The target was acyl carrier protein.

Target sequence: MAVNKEDVLAQVIRSIKELSYHHIGDKLNVEDPSKLTINDDLWFDELDRIELIMELEEHYEIEIDDEKVEAAVTVGDVVNLVEKLVNELG

Starting nanobody (numbered sequentially along the chain, like the target): QVQLVESGGGLVQPGGSLRLSCAASGFTFSSYTMGWFRQDPGKEREFVAALLWKYNYPAYADSVKGRFTISRDNAKNTLYLQMNNPKPEDTAVYYCARNARGYLVRPAASYDYWGQGTQVTVSS

Predicted starting complex, target first:
């Protein structure tokens, strides 16, 4: 049940768009969205971060520890974390 | 069968306080994000506060931050809304709701079960 980084990135981007339905707009329209910072580039507050993690946990049927979440600075960090957790359970 | 029953509504004077309760049954209460919404006649339900199941994280509408406090007692399967320093614009029917196990906390469409509501009236 392996996932690849491209599919995970696509799903994370969909989840961000869904959660940030008001203002994410064109912030994700960049060459490599994996480099975007969650706090500074995407303007996530603490609620937004928790909502993103909860959506990804539901989508992938995984549990993501809050220590690992706190270490994730970029979209790419979230992608790597999710990919690792999904593939380790597979 | 999921049931949510609000209580504690009534008339309160500005600057007073009122505590709303929501008795929950028919589901594992601690596993769900729970919310409070309010509604004036003819308007859509407005988000007031939610208590996320993850981390017991509280979220508030800007209009109530610093005045209202959401909490839960998992042993009693009860959600609370402490309303301090209410204003006339807080007058509404208040609803307790259960978030569909998912992610978005603020939209009313994210909630799958609703109580029948309790009226709060803040006198002028």
């Amino acid at each position: 049940m392996a996932v690849n980084k491209e599919d995970v990135l696509a799903q994370v981007i969909r989840s961000i768009k869904e959660l940030s339905y008001h203002h994410i707009g064109d912030k994700l329209n960049v060459e490599d969205p994996s480099k975007l910072t969650i706090n500074d580039d995407l303007w996530f507050d603490e609620l937004d971060r928790i909502e993103l993690i909860m959506e990804l946990e539901e989508h992938y049927e995984i549990e993501i520890d809050d220590e690992k979440v706190e270490a994730a600075v970029t979209v790419g960090d979230v992608v790597n974390l999710v990919e690792k957790l999904v593939n380790e359970l597979g | 069968q999921v049931q949510l029953v609000e209580s504690g509504g009534g008339l309160v004077q500005p600057g007073g306080s009122l505590r709303l309760s929501c008795a929950a049954s028919g589901f594992t209460f601690s596993s769900y994000t729970m919310g409070w919404f309010r509604q004036d006649p003819g308007k859509e339900r407005e988000f007031v506060a939610a208590l996320l199941w993850k981390y017991n994280y509280p979220a508030y509408a800007d209009s109530v931050k610093g005045r209202f406090t959401i909490s839960r007692d998992n042993a009693k399967n009860t959600l609370y809304l402490q309303m301090n320093n209410p204003k006339p614009e807080d007058t509404a029917v208040y609803y307790c709701a259960r978030n569909a196990r998912g992610y978005l906390v603020r939209p009313a469409a994210s909630y799958d079960y609703w109580g029948q509501g309790t009226q709060v009236t803040v006198s002028s």

All structures and outcomes here were computed rather than measured, with each effect inferred by comparing predicted interfaces.

The first trial was Trp53Arg in the binder's CDR2, where tryptophan lay against the target's Met54. With this substitution, the binder was predicted to hold the target more firmly, and it became the baseline. Arginine kept that contact, hydrogen-bonded to the Met54 backbone and formed salt bridges with the target's Glu57 and Glu58. A long cationic side chain probably suited a methionine bordered by acids, although other contacts shifted too.

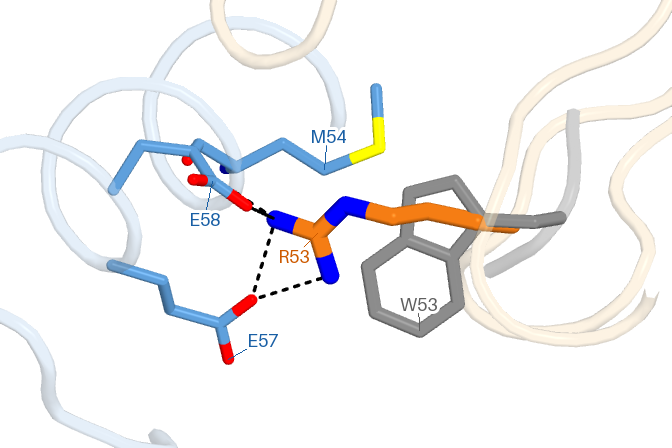
Trp53Arg beside the target's Met54, Glu57 and Glu58, with the old side chain gray, the new one orange and target residues blue. Only one of the repeated predictions is pictured each time, with dashes for its possible hydrogen bonds; the text counts only contacts that most of the models share.

Leu52Pro replaced a CDR2 leucine nestled against the target's Leu47, Ile50 and Met54. The variant was predicted to bind far worse than the baseline. No reliable complex emerged. Proline probably covered this hydrophobic patch poorly, and it may have distorted the loop.

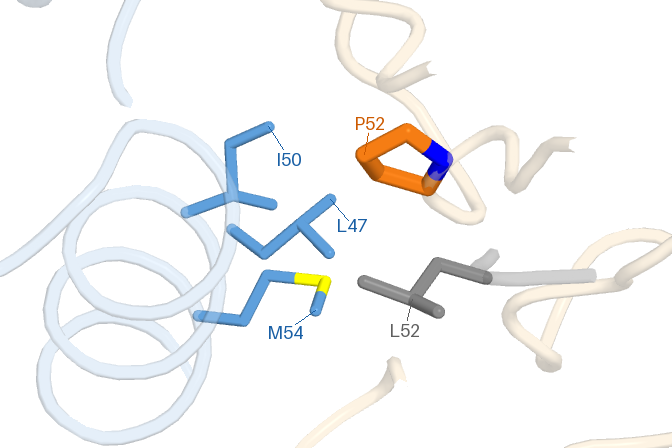
Leu52Pro with the target's Leu47, Ile50 and Met54.

Tyr55Ile changed a CDR2 tyrosine that touched the target's Ile50 and hydrogen-bonded to its Asp66. Binding was predicted to be much weaker than the baseline's. The model could not place the binder with confidence. Isoleucine branches right next to the backbone, at the beta carbon, which may have fitted badly here.

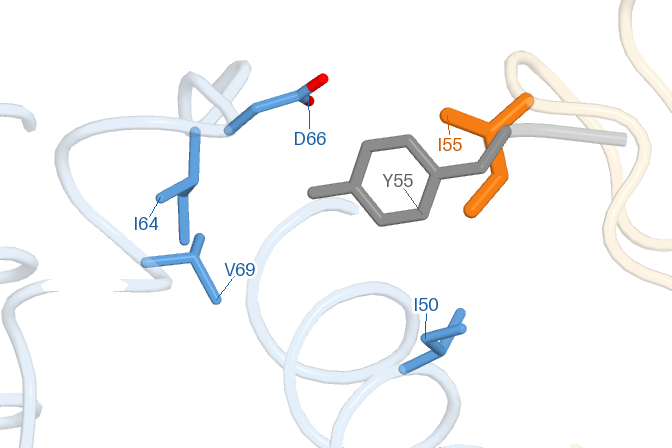
Tyr55Ile laid onto the earlier pose, with the target's Ile50, Ile64, Asp66 and Val69.

The next trial paired Tyr55Ile with Leu104Pro in CDR3, where leucine touched the target's Leu19 and Tyr21. Predicted recognition of the target was far poorer, again without a dependable pose. Since Tyr55Ile had done that alone, the trial said little about the proline.

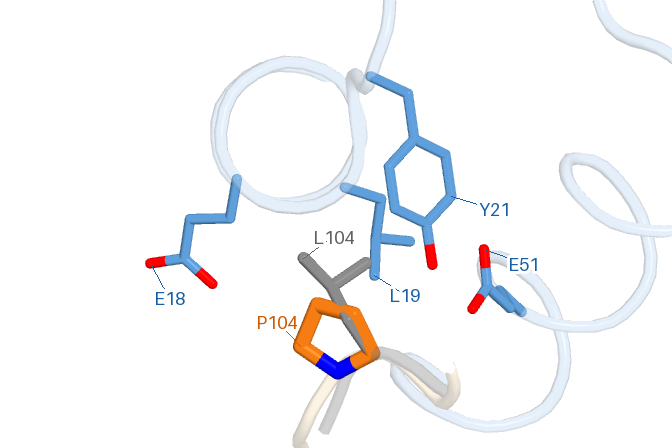
Leu104Pro laid onto the earlier pose, with the target's Glu18, Leu19, Tyr21 and Glu51.

Tyr57Pro removed a CDR2 ring that rested on the target's Glu46, Leu47 and Ile50. Afterward, the binder was expected to hold on far more loosely than the baseline. Its placement was uncertain, plausibly because the broad aromatic surface was gone.

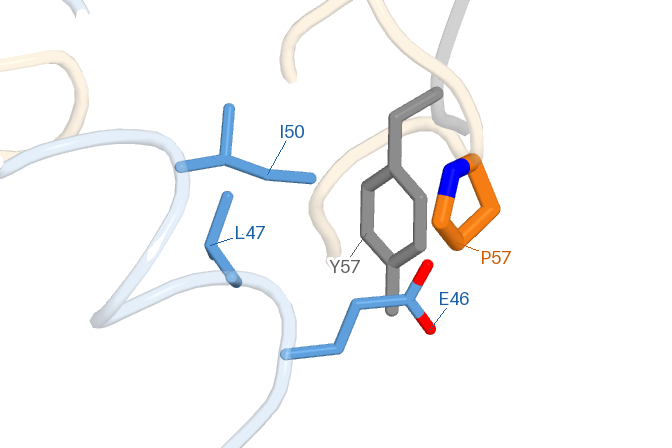
Tyr57Pro with the target's Glu46, Leu47 and Ile50.

Thr33Glu altered a CDR1 threonine that only grazed the target's Met54. With glutamate there, the modelled binder held the target much less firmly. The new residue also just brushed Met54, while the binder's Arg53 lost its contact with that methionine and its salt bridge to the target's Glu57. The binder's Leu52 also came off the target's Ile50. Extra negative charge was probably unwelcome near such an acidic surface.

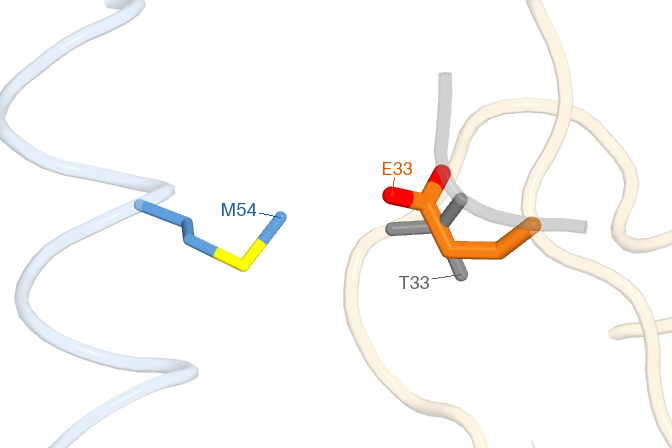
Thr33Glu with the target's Met54.

Arg101Gln changed a CDR3 arginine that formed a salt bridge with the target's Glu58. This variant was predicted to bind worse. Glutamine hardly reached Glu58, and losing the charge pairing was the likely cost.

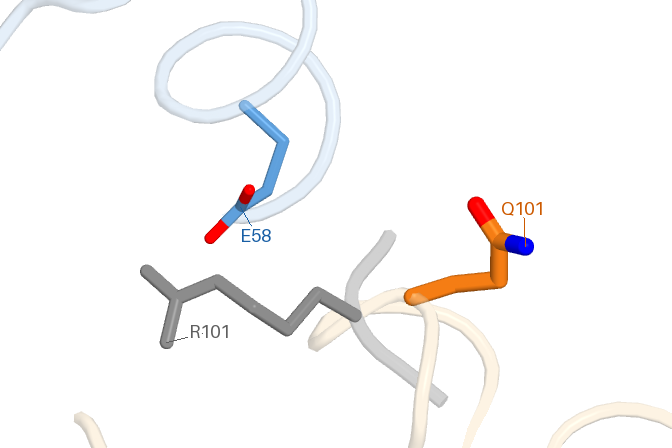
Arg101Gln with the target's Glu58.

Leu104Val shortened the binder leucine that touched the target's Leu19 and Tyr21. Computed binding was weaker than the baseline's. Valine only skimmed the target's Leu19 and Glu51, and the binder's Arg53 and Arg101 both lost their salt bridges to the target's Glu58. The beta-branched side chain may have shifted how CDR3 sat.

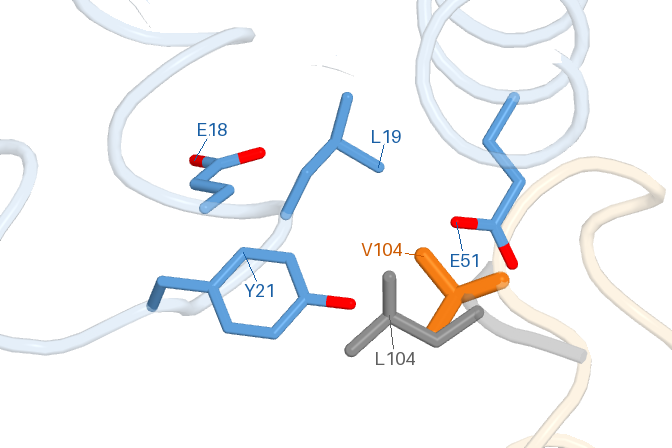
Leu104Val with the target's Glu18, Leu19, Tyr21 and Glu51.

Leu104Pro then changed the same leucine, this time without Tyr55Ile. Predicted recognition was better, and this became the baseline. Proline kept the contact with the target's Leu19 but gave up Tyr21, so the contacts did not explain the gain. It may have steadied the loop in a useful shape.

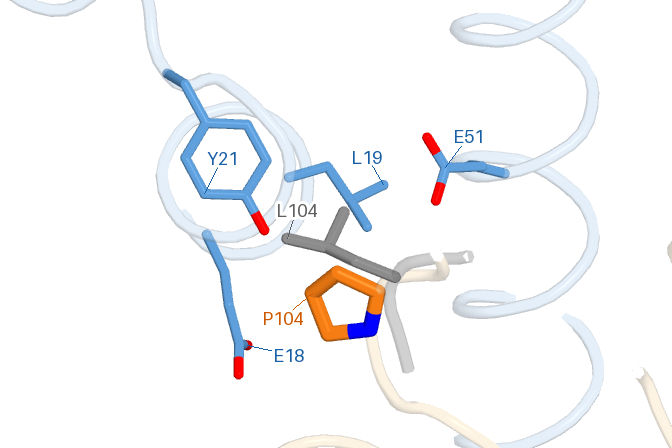
Leu104Pro with the target's Glu18, Leu19, Tyr21 and Glu51.

Ala59His enlarged a CDR2 alanine that sat against the target's Leu47. After the substitution, the predicted hold was far looser than the baseline's. No trustworthy pose was found, perhaps because a bulky, polar ring could not fit where a methyl group had.

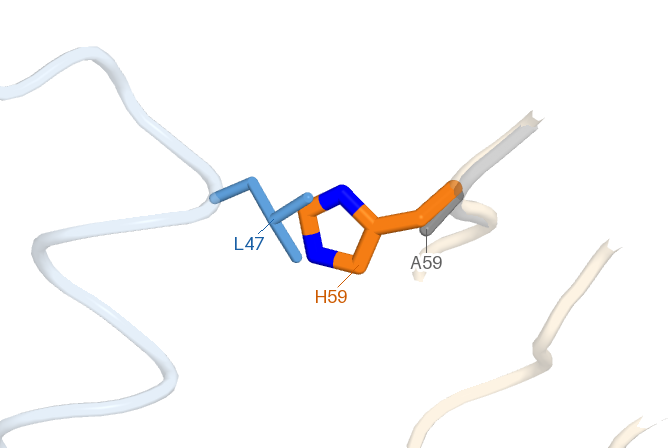
Ala59His laid onto the earlier pose, with the target's Leu47.

Pro104Tyr replaced the binder proline lying against the target's Leu19. With tyrosine, the binder was predicted to hold the target less firmly. The ring still touched Leu19, and the residue hydrogen-bonded to the target's Glu18, Glu55 and, through its own backbone, Glu51. However, the binder's Leu52 lost the target's Ile50, and its Arg53 lost polar links to the target's Met54 and Glu57. The local gains seemed to come at CDR2's expense.

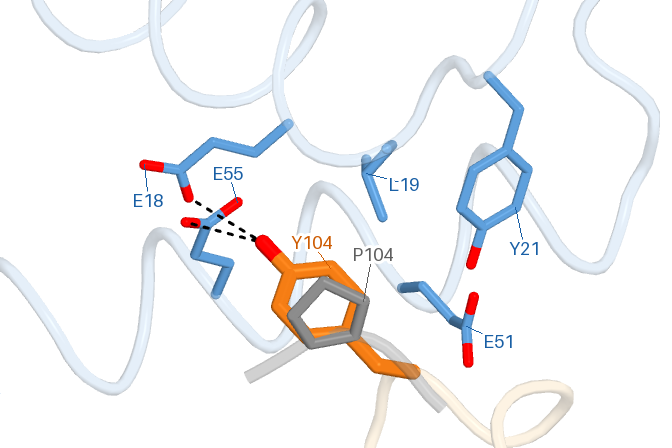
Pro104Tyr with the target's Glu18, Leu19, Tyr21, Glu51 and Glu55.

Tyr57Arg put a positive charge in place of the binder ring covering the target's Glu46, Leu47 and Ile50. The variant was expected to bind far worse. The model found no convincing arrangement. Despite the nearby glutamate, charge apparently could not replace the ring's cover of the hydrophobic residues.

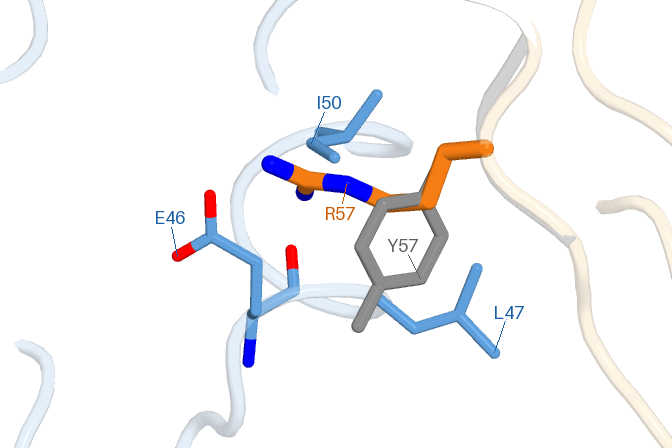
Tyr57Arg laid onto the earlier pose, with the target's Glu46, Leu47 and Ile50.

Tyr57Ile offered those same target residues an aliphatic side chain. Modelled binding was much weaker than the baseline's, and the pose was again unresolved. Together with the proline and arginine results, this suggested that tyrosine's flat shape or its hydroxyl mattered beyond simple hydrophobicity.

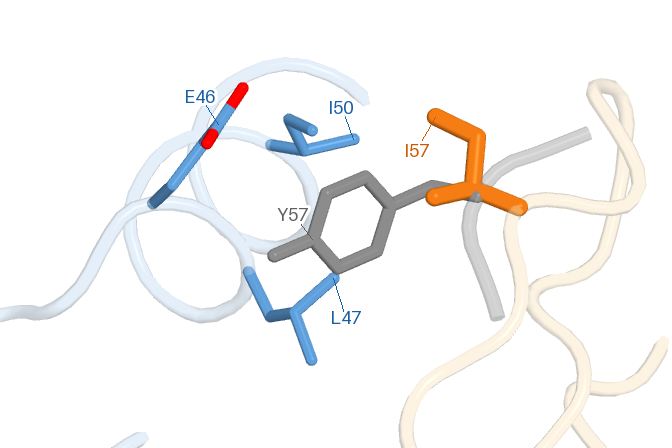
Tyr57Ile with the target's Glu46, Leu47 and Ile50.

Another trial combined Tyr55Leu and Pro104Arg. The tyrosine had contacted the target's Ile50 and Asp66, and the proline its Leu19. Predicted recognition improved, and both substitutions entered the baseline. The binder's Leu55 touched the target's Ile50, Asp66 and Glu70, with a hydrogen bond from its own backbone to Asp66. Its Arg104 lay against the target's Leu19 and hydrogen-bonded to the Glu18 backbone. Neither substitution was tried alone, so the credit could not be divided. Still, leucine was accommodated where isoleucine had not been, which pointed to side-chain shape.

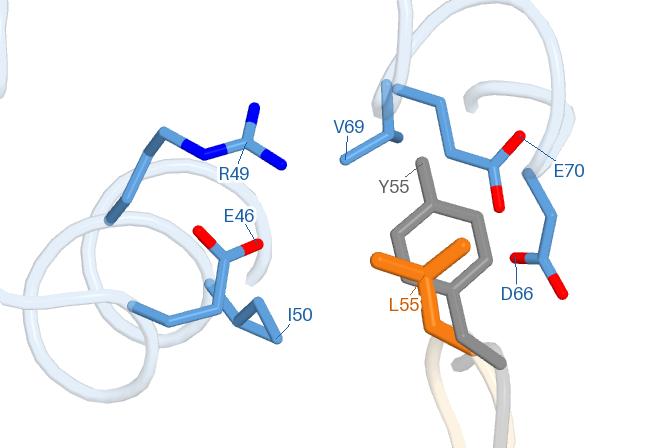
Tyr55Leu, with the old binder laid onto the new pose, near the target's Ile50, Asp66, Val69 and Glu70.

Arg104Ile removed the binder arginine that engaged the target's Glu18 and Leu19. The resulting binder was predicted to hold on far more loosely than the baseline. Isoleucine lost both contacts and merely brushed the target's Glu51. As with valine, beta branching seemed a poor way to reach Leu19.

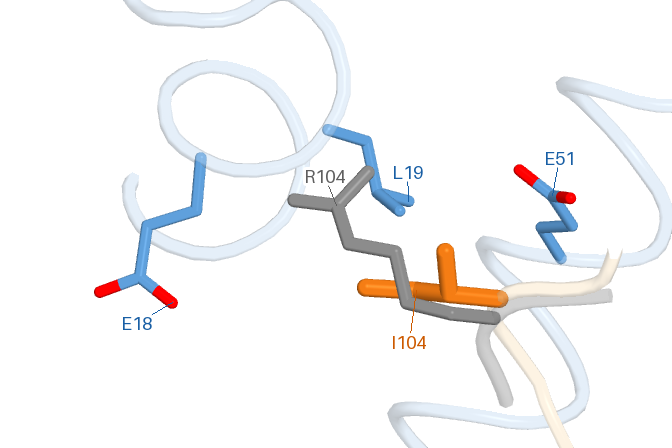
Arg104Ile with the target's Glu18, Leu19 and Glu51.

Tyr103Arg replaced a CDR3 tyrosine touching the target's Leu19, Met54 and Glu55. With it, the binder was predicted to hold the target about as firmly, and the baseline stayed unchanged. Arginine made no lasting contact, but the binder's Arg101 regained its salt bridge to the target's Glu58. The backbone partner of the binder's Arg104 also switched from the target's Glu18 to Leu19. These adjustments may have offset the missing ring.

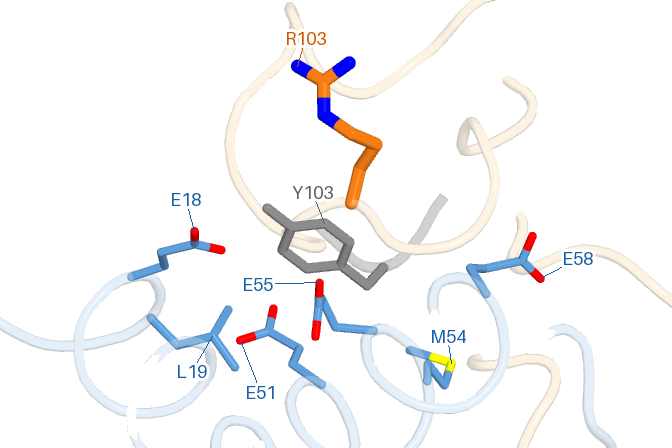
Tyr103Arg with the target's Leu19, Met54, Glu55 and Glu58.

Leu55Phe enlarged the binder leucine that met the target's Ile50, Asp66 and Glu70. This variant was predicted to bind worse. Phenylalanine kept those contacts and the backbone hydrogen bond, and it also reached the target's Val69, so the contacts offered no explanation for the decline.

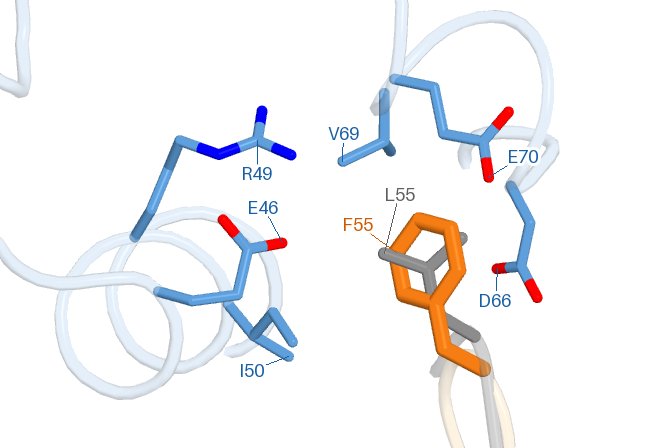
Leu55Phe with the target's Ile50, Asp66, Val69 and Glu70.

The best design overall differed from the start by Trp53Arg, Tyr55Leu and Leu104Arg, the last reached by way of proline. It was predicted to bind far better than the starting nanobody, with moderate confidence in the modelled interface.

Final sequence: QVQLVESGGGLVQPGGSLRLSCAASGFTFSSYTMGWFRQDPGKEREFVAALLRKLNYPAYADSVKGRFTISRDNAKNTLYLQMNNPKPEDTAVYYCARNARGYRVRPAASYDYWGQGTQVTVSS

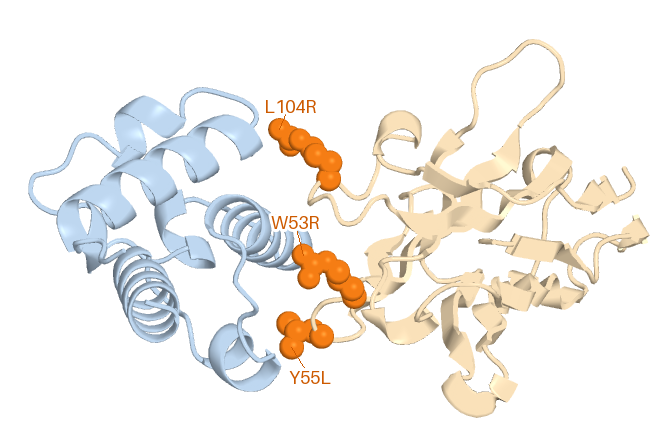
The final complex, with the target pale blue, the binder pale orange and side chains that differ from the start as orange spheres.

The predictions favored covering the target's hydrophobic Leu47, Ile50 and Met54 while meeting the surrounding acids with well-placed positive charge. On the binder, that meant leucine at 52, tyrosine at 57 and a small residue at 59 over the patch, with Arg53 reaching the target's Glu57 and Arg101 available for its Glu58. The binder's Lys54 and Val105 were never varied, but the lysine paired with the target's Glu57 and Asp66, and the valine touched its Leu47 and Glu51.

At binder position 55, leucine was preferred to phenylalanine. Position 104 did best with proline or, alongside Leu55, arginine, each in contact with the target's Leu19. Position 103 tolerated either tyrosine or arginine.

The predictions argued against beta-branched residues at binder positions 55 and 104, tyrosine at 104, proline at 52, histidine at 59, an acid at 33, and removing the ring at 57 or the charge at 101.